# Antibody edits against a Nostocaceae DUF4278 protein

An arginine marked this site on the DUF4278 domain-containing protein from Nostocaceae, placing a positive charge beside a leucine-bearing patch of strands. The binder was an antibody Fv that reached across those strands to the target's C-terminal tail.

Target sequence: METNLIKVYDATLLSSSKVYQINGTLCRYLGDAGSIQHPQYLFLPLPNQRKKASFPLNRNKLMTRCYEVEGMVYQKPVIQDNSQQLQLF

Starting Fv: VH: QVQLVQSGAEVKKPGASVKVSCKASGYNIAIYGTNWMRQAPGQGLEWMGWISLKNSKLTYADKFQGRVTFTLDTSISTAYMELSRLRSDDTAVYYCARSPPEPDFKFFDYWGQGTLVTVSS VL: DVVMTQSPLSLPVTLGQPASISCRSSQSLDTDDGVIQLHWYLQKPGQSPQLLIYLVSIRASGVPDRFSGSGSGTDFTLKISRVEAEDVGVYYCMQATYSQYTFGQGTKLEIK

Here is the predicted structure of the unmutated complex.
Amino acid sequence: METNLIKVYDATLLSSSKVYQINGTLCRYLGDAGSIQHPQYLFLPLPNQRKKASFPLNRNKLMTRCYEVEGMVYQKPVIQDNSQQLQLF
Amino acid sequence: QVQLVQSGAEVKKPGASVKVSCKASGYNIAIYGTNWMRQAPGQGLEWMGWISLKNSKLTYADKFQGRVTFTLDTSISTAYMELSRLRSDDTAVYYCARSPPEPDFKFFDYWGQGTLVTVSS
Amino acid sequence: DVVMTQSPLSLPVTLGQPASISCRSSQSLDTDDGVIQLHWYLQKPGQSPQLLIYLVSIRASGVPDRFSGSGSGTDFTLKISRVEAEDVGVYYCMQATYSQYTFGQGTKLEIK
């Protein structure tokens, strides 16, 4: 299997449906938990990776360490939701 | 600056209702979730539930189901919690807190200052 | 509902010494998607709670690196490598893996 890595230059390119390679670990993107001045781009290793804990990248580390794995798609497992239906105002 | 400012302390009699407001600034309450907690004097934190327009979620903690109602007024950036049929053991400080819109972010990053509700006969 | 049990409930510590707080859940907090919704809050005397650690191990903005979190399954730990005076307060763990979010009963940290 040929693995094509596409360097991530901009956080607007991040998607929860894509797979990323960061320091040799395949990950999915969770979101930005930081502030405008101090972003925390959060990633979670995929299940079969040695690293298990989620981790943040700052903007500099995102632009230097994060690569999109071309053609690899993350499909989130179906989770049954038991929340009440929202009443709109 | 992100800030949540709650309404002032209230004294209520058993059987009454109370409505606590939580005014948000520095963010959009239609996008971020609003969570409600309470803390009885000298006791720990207790989650009451949450509301999110972005995620189409409204969940009440089982203990409060049937007595609590959460509402939002986005035009004035304000969330409300109403607790009915008050009892003396509802005496507590009530907090609002926001949660990020990402579905995997279920933590509370900013909290209101708290609202003391005292229920006494 | 998932019961969150903290140990110890009272934690007197000498200034500059390490501290460790355990949080145990009655059910596993692991999920199929790998996200563990285990968070830590600190309530300093007379203040509202504040986020300290989220998603098991990630420090909130402004939290010093002497705080660290770890764990999986049912066992989680908050560590302070060197306790300072401003660390006094009550520490709460919280799970949000299940639809009914639950807090631990709290651990009161104080300088002896």

Every complex here was modeled, and the binding outcomes were predicted from those models rather than measured. Numbering runs sequentially along each chain. Each mutant was built on and compared with the best design so far, called the reference.

## The heavy-chain loops and CDR-L2

The first mutant combined heavy-chain K57W and E102K. K57 had formed a salt bridge with target D81, while E102 had touched target G31 and hydrogen-bonded to the D32 backbone. The pair was predicted to be neutral, and the reference stayed. Neither new side chain could be placed reliably, leaving the result unexplained.

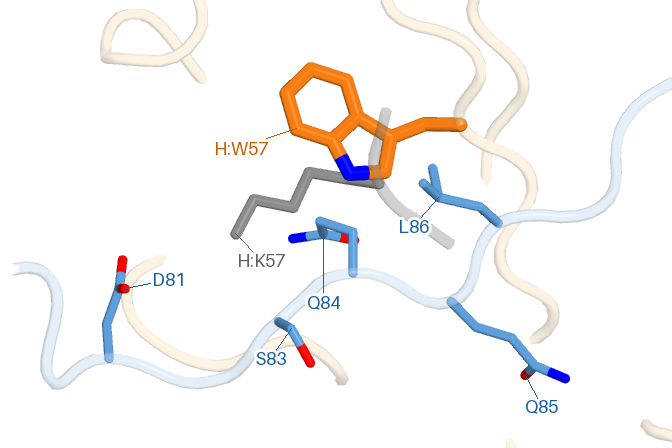
Heavy-chain K57W near target D81 and S83 to L86, with the old side chain gray, the new one orange and target residues blue. Dashes in these pictures mark polar contacts in a single prediction; only those that persist from model to model count as bonds in the text.

Light-chain S57I and I58L changed a serine that grazed target A53 and S54, and an isoleucine resting against target L42, S54, F55 and P56. Predicted affinity fell. Isoleucine's shape may have suited that surface, but the mutant's geometry was too uncertain to tell.

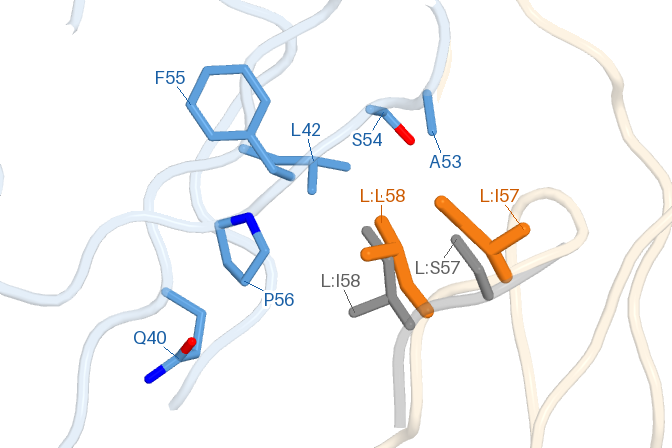
Light-chain S57I and I58L beside target L42 and A53 to P56.

## CDR-H3 and the leucine patch

Heavy-chain F105Y came with light-chain R59Y. F105 had covered target L30 through A33 and L42, whereas R59 had only brushed target Q40. The predicted effect was negative. No dependable arrangement emerged, though an added hydroxyl could have been costly to bury against leucines.

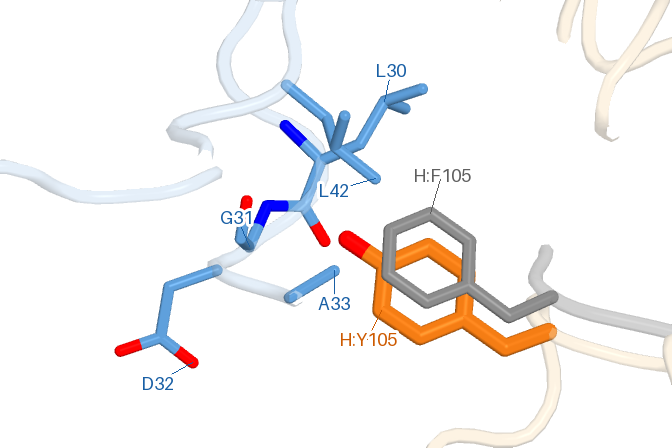
Heavy-chain F105Y with target L30 to A33 and L42.

Heavy-chain F105L changed the same ring, alongside light-chain D32L, whose aspartate had leaned on target P77. Predicted affinity rose sharply, and this mutant became the reference. L105 kept target L30, G31 and L42, while light-chain L32 still met P77. A smaller hydrophobe may have fitted the patch better, and leucine plausibly suited proline better than a charge did, but the contributions could not be separated.

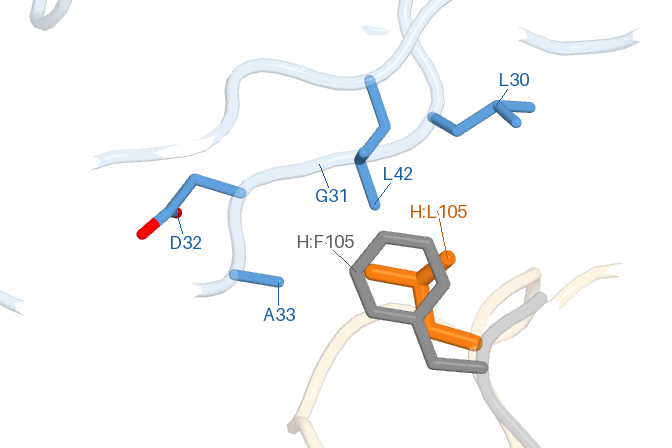
Heavy-chain F105L with target L30 to A33 and L42.

Next came heavy-chain S52T and L105T, replacing a serine that skimmed target L86 and the leucine on target L30, G31 and L42. They were predicted to be strongly deleterious. T52 held no stable contact and T105 hardly reached the two leucines, suggesting that threonine was too short and polar for the patch.

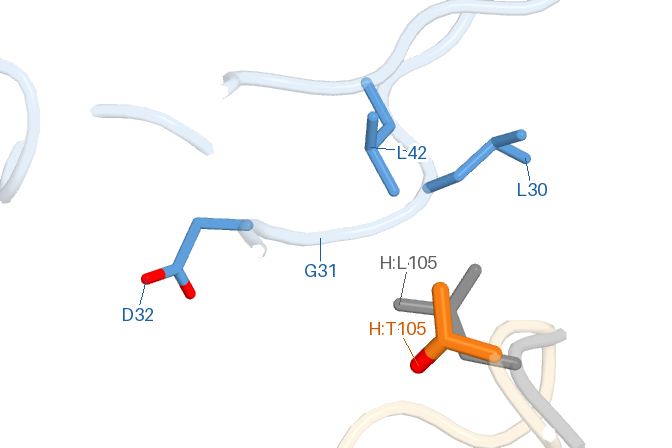
Heavy-chain L105T near target L30, G31 and L42.

## The basic pair and the tail

Heavy-chain L58I and D104N altered a leucine touching target L86 and an aspartate that lay against target L30 and formed salt bridges with R28 and K76. Predicted affinity decreased. N104 only grazed the basic pair, and heavy-chain I58 and I51 both lost hold of L86. Removing the negative charge was a likely cause, perhaps compounded by looser tail packing.

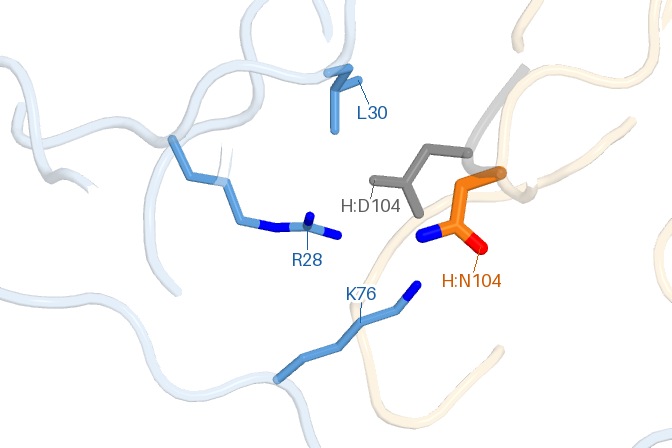
Heavy-chain D104N with target R28, L30 and K76.

Heavy-chain L58Y revisited the contact with target L86, paired with light-chain Y54L, at a framework tyrosine that had touched target L42 and hydrogen-bonded to Q40. The edits were predicted to boost binding, and both were carried forward. Y58 lay against target Q84 and L86, with hydrogen bonds to Q84 that included a backbone pairing, while L54 retained L42. Either the added tail contact or the smaller residue beside L42 could have helped.

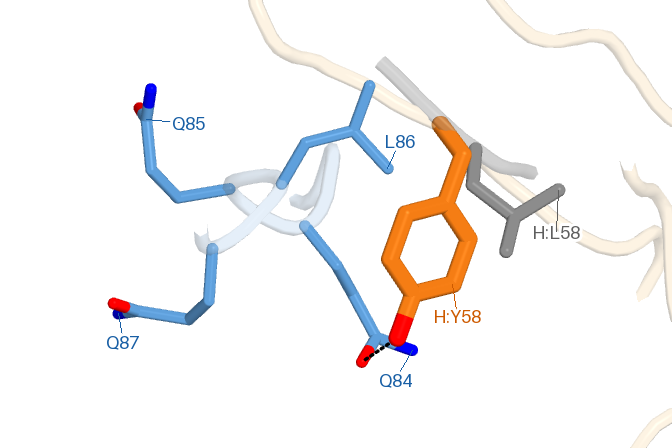
Heavy-chain L58Y along target Q84 to Q87.

Heavy-chain Y58L and D104Y then replaced the tyrosine on target Q84 and L86 and the aspartate bridging target R28 and K76. The predicted effect was negative. The binder shifted, and L58 made no lasting contact. Y104 touched R28, L30 and K76 and hydrogen-bonded to R28, which probably did not make up for the salt bridges.

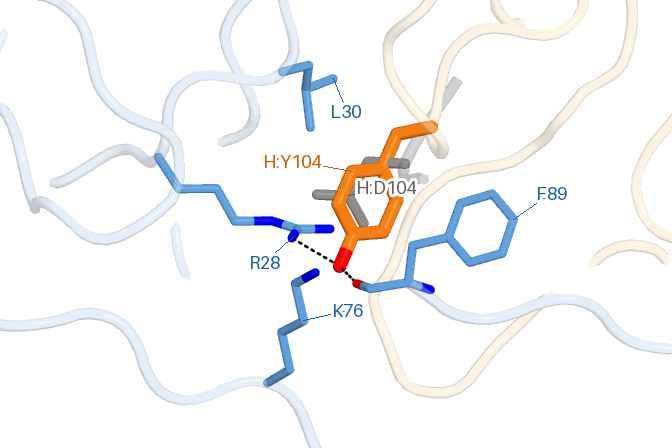
Heavy-chain D104Y with target R28, L30 and K76.

## Around target L30 and L86

Heavy-chain E102S was paired with light-chain T97S. E102 had rested on target G31, close to the similarly charged target D32, and T97 had no consistent target contact. Predicted affinity increased, making this the reference. S102 hydrogen-bonded to the target L30 backbone, light-chain L32 gained target I79, and S97 remained uninvolved. Relief of repulsion between the acids was the simplest inference.

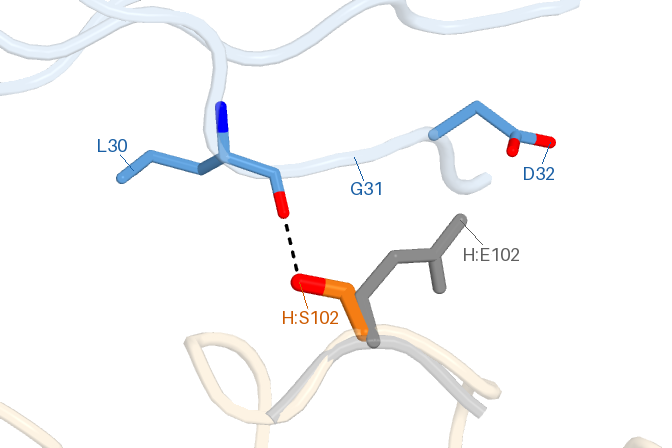
Heavy-chain E102S beside target L30, G31 and D32.

Heavy-chain S52N and L105I changed the glancing contact with target L86 and the leucine over target L30, G31 and L42. This mutant was predicted to diminish binding. Both new residues kept the same partners, so the contacts offered no explanation. Branching near the backbone, shared by isoleucine and threonine, may have fitted position 105 poorly.

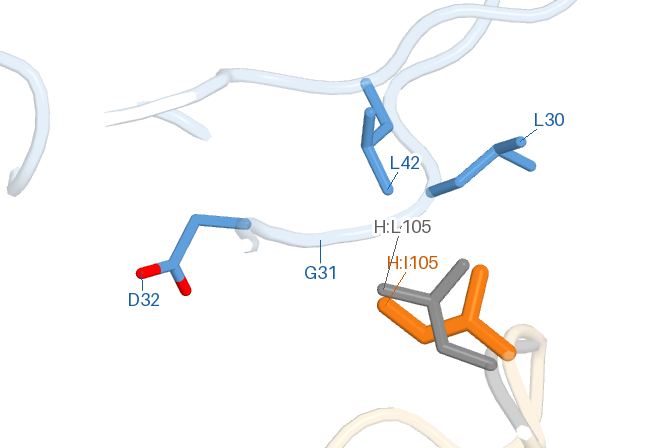
Heavy-chain L105I near target L30, G31 and L42.

Heavy-chain S56G and Y58I both faced the tail, where S56 had made backbone hydrogen bonds with target Q85 and L86, and Y58 had spanned Q84 to L86. Predicted affinity was essentially unchanged, so the reference stood. G56 merely brushed the tail and I58 touched only L86, suggesting that the lost hydrogen bonds had offered little net benefit.

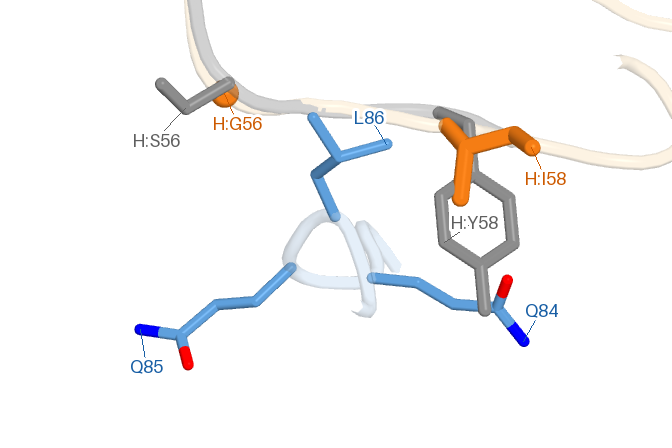
Heavy-chain S56G and Y58I along target Q84, Q85 and L86.

## CDR-L2 and the strand at target P56

Heavy-chain I51L and light-chain I58Y replaced two isoleucines, the first against target L86 and the second across target S54, F55 and P56. Predicted affinity fell steeply. L51 kept L86, and the tyrosine kept its strand while adding hydrogen bonds to the S54 and F55 backbone. However, heavy-chain F107 and light-chain L54 both lost target L42, so the bulky ring may have disturbed neighboring packing.

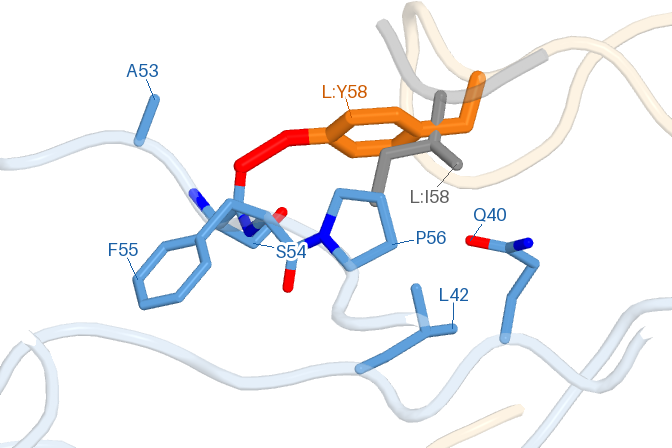
Light-chain I58Y with target L42 and A53 to P56.

Light-chain I58Y, at that same strand contact, was also combined with heavy-chain Y58L, which removed the ring on target Q84 to L86. The predicted effect was strongly negative. The new tyrosine retained only P56, the leucine only L86, and heavy-chain S56 lost its tail hydrogen bonds. Two large losses sharing one edit pointed toward the light-chain tyrosine without isolating it.

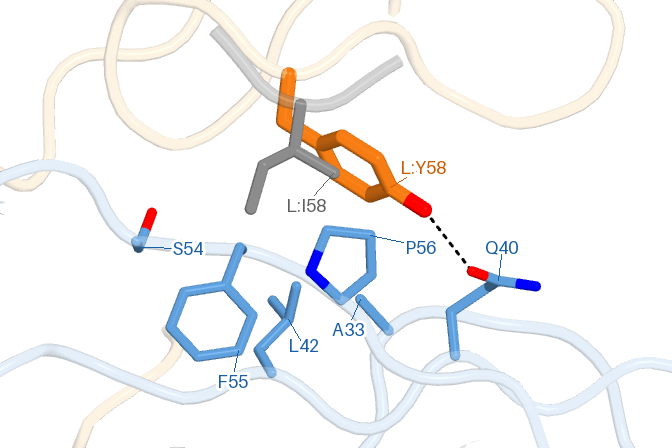
Light-chain I58Y with target A33, L42 and S54 to P56.

## Around target R28 and L42

Heavy-chain F107I and light-chain G34D changed a ring lying on target A33 and L42 and a glycine just within reach of target L44. Together they were predicted to be deleterious. D34 met L44, formed a salt bridge with target R28 and hydrogen-bonded to Y74, but I107 only skimmed A33, and light-chain L54 lost L42. Reduced hydrophobic cover may have outweighed the new polar contacts.

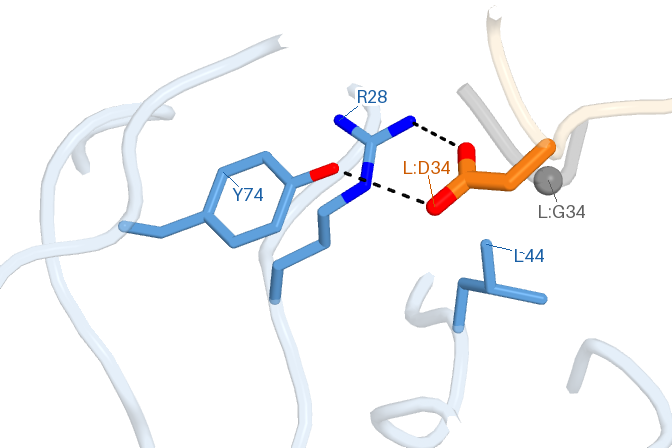
Light-chain G34D near target R28, L44 and Y74.

Heavy-chain D104M replaced the partner of target R28, K76 and L30, while light-chain S99L replaced a serine against target N82. Predicted affinity decreased. M104 kept only L30, and L99 met target S83. Like asparagine and tyrosine, methionine could not complement the basic pair's charge, which probably mattered.

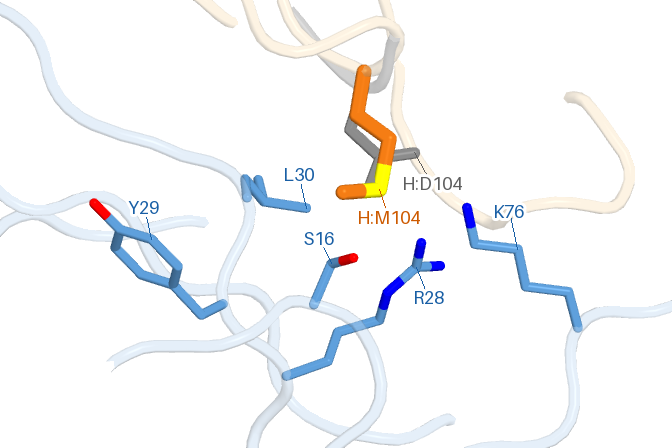
Heavy-chain D104M with target R28, L30 and K76.

## The tail and the strand at target P56

Heavy-chain Y58I, at the contact with target Q84 to L86, was tried with light-chain Q100L, at a position lacking a regular target partner. The mutant was predicted to be neutral and was not kept. I58 scarcely reached L86, L100 stayed disengaged, and heavy-chain S56 lost its tail hydrogen bonds, which again appeared dispensable.

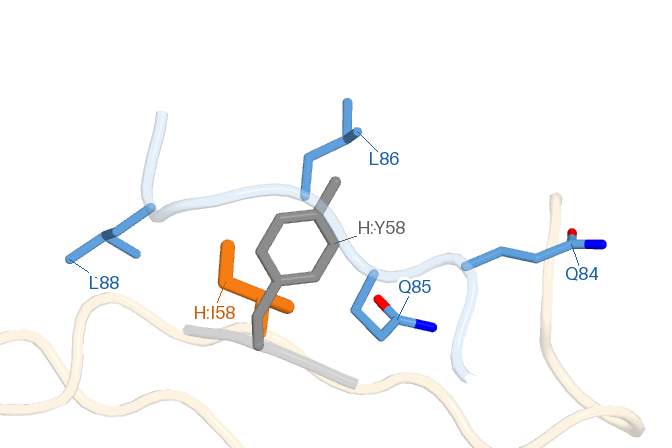
Heavy-chain Y58I along target Q84 to L86 and L88.

Heavy-chain Y58T and light-chain I58Q replaced the residues covering target Q84 to L86 and S54 to P56, respectively. They were predicted to diminish binding greatly. The binder moved, T58 had no persistent contact, heavy-chain I51 and S56 lost their tail interactions, and Q58 held only P56. Giving up nonpolar surface at two separate spots was a plausible cause.

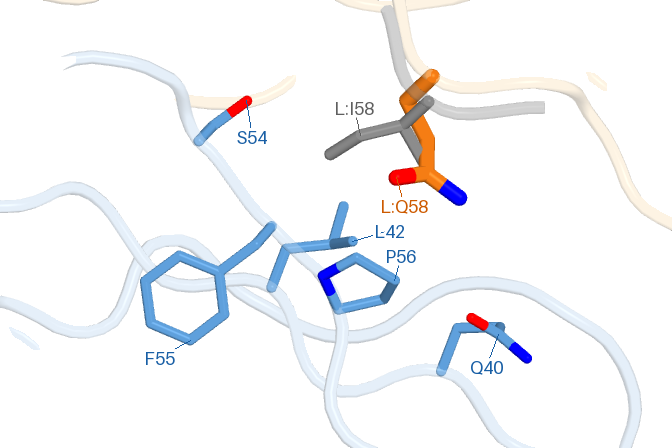
Light-chain I58Q beside target L42 and S54 to P56.

## The whole interface

The best design carried heavy-chain L58Y, E102S and F105L with light-chain D32L, Y54L and T97S. Its predicted affinity was far above that of the starting Fv, and its interface was modeled with confidence.

Final Fv: VH: QVQLVQSGAEVKKPGASVKVSCKASGYNIAIYGTNWMRQAPGQGLEWMGWISLKNSKYTYADKFQGRVTFTLDTSISTAYMELSRLRSDDTAVYYCARSPPSPDLKFFDYWGQGTLVTVSS VL: DVVMTQSPLSLPVTLGQPASISCRSSQSLDTLDGVIQLHWYLQKPGQSPQLLILLVSIRASGVPDRFSGSGSGTDFTLKISRVEAEDVGVYYCMQASYSQYTFGQGTKLEIK

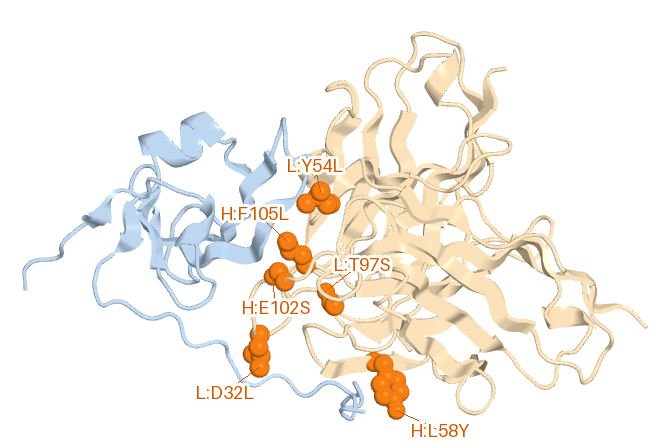
The final complex, with the target pale blue, the binder pale orange and side chains differing from the start as orange spheres.

Because edits came in pairs, preferences at single positions remained inferences. On the target's strands, the predictions favored aspartate at heavy-chain 104 for target R28 and K76, leucine at heavy-chain 105 for L30 and L42, and phenylalanine at heavy-chain 107 for A33 and L42. They also favored isoleucine at light-chain 58 against target S54 to P56, leucines at light-chain 32 and 54, and a small, uncharged residue at heavy-chain 102 near target D32. The tail was more forgiving, accepting tyrosine or isoleucine at heavy-chain 58.

The predictions disfavored neutralizing heavy-chain 104, putting aromatic or beta-branched residues at heavy-chain 105, and making light-chain 58 bulky or polar. Extra hydrogen bonds or salt bridges did not appear to compensate for lost packing around target L42.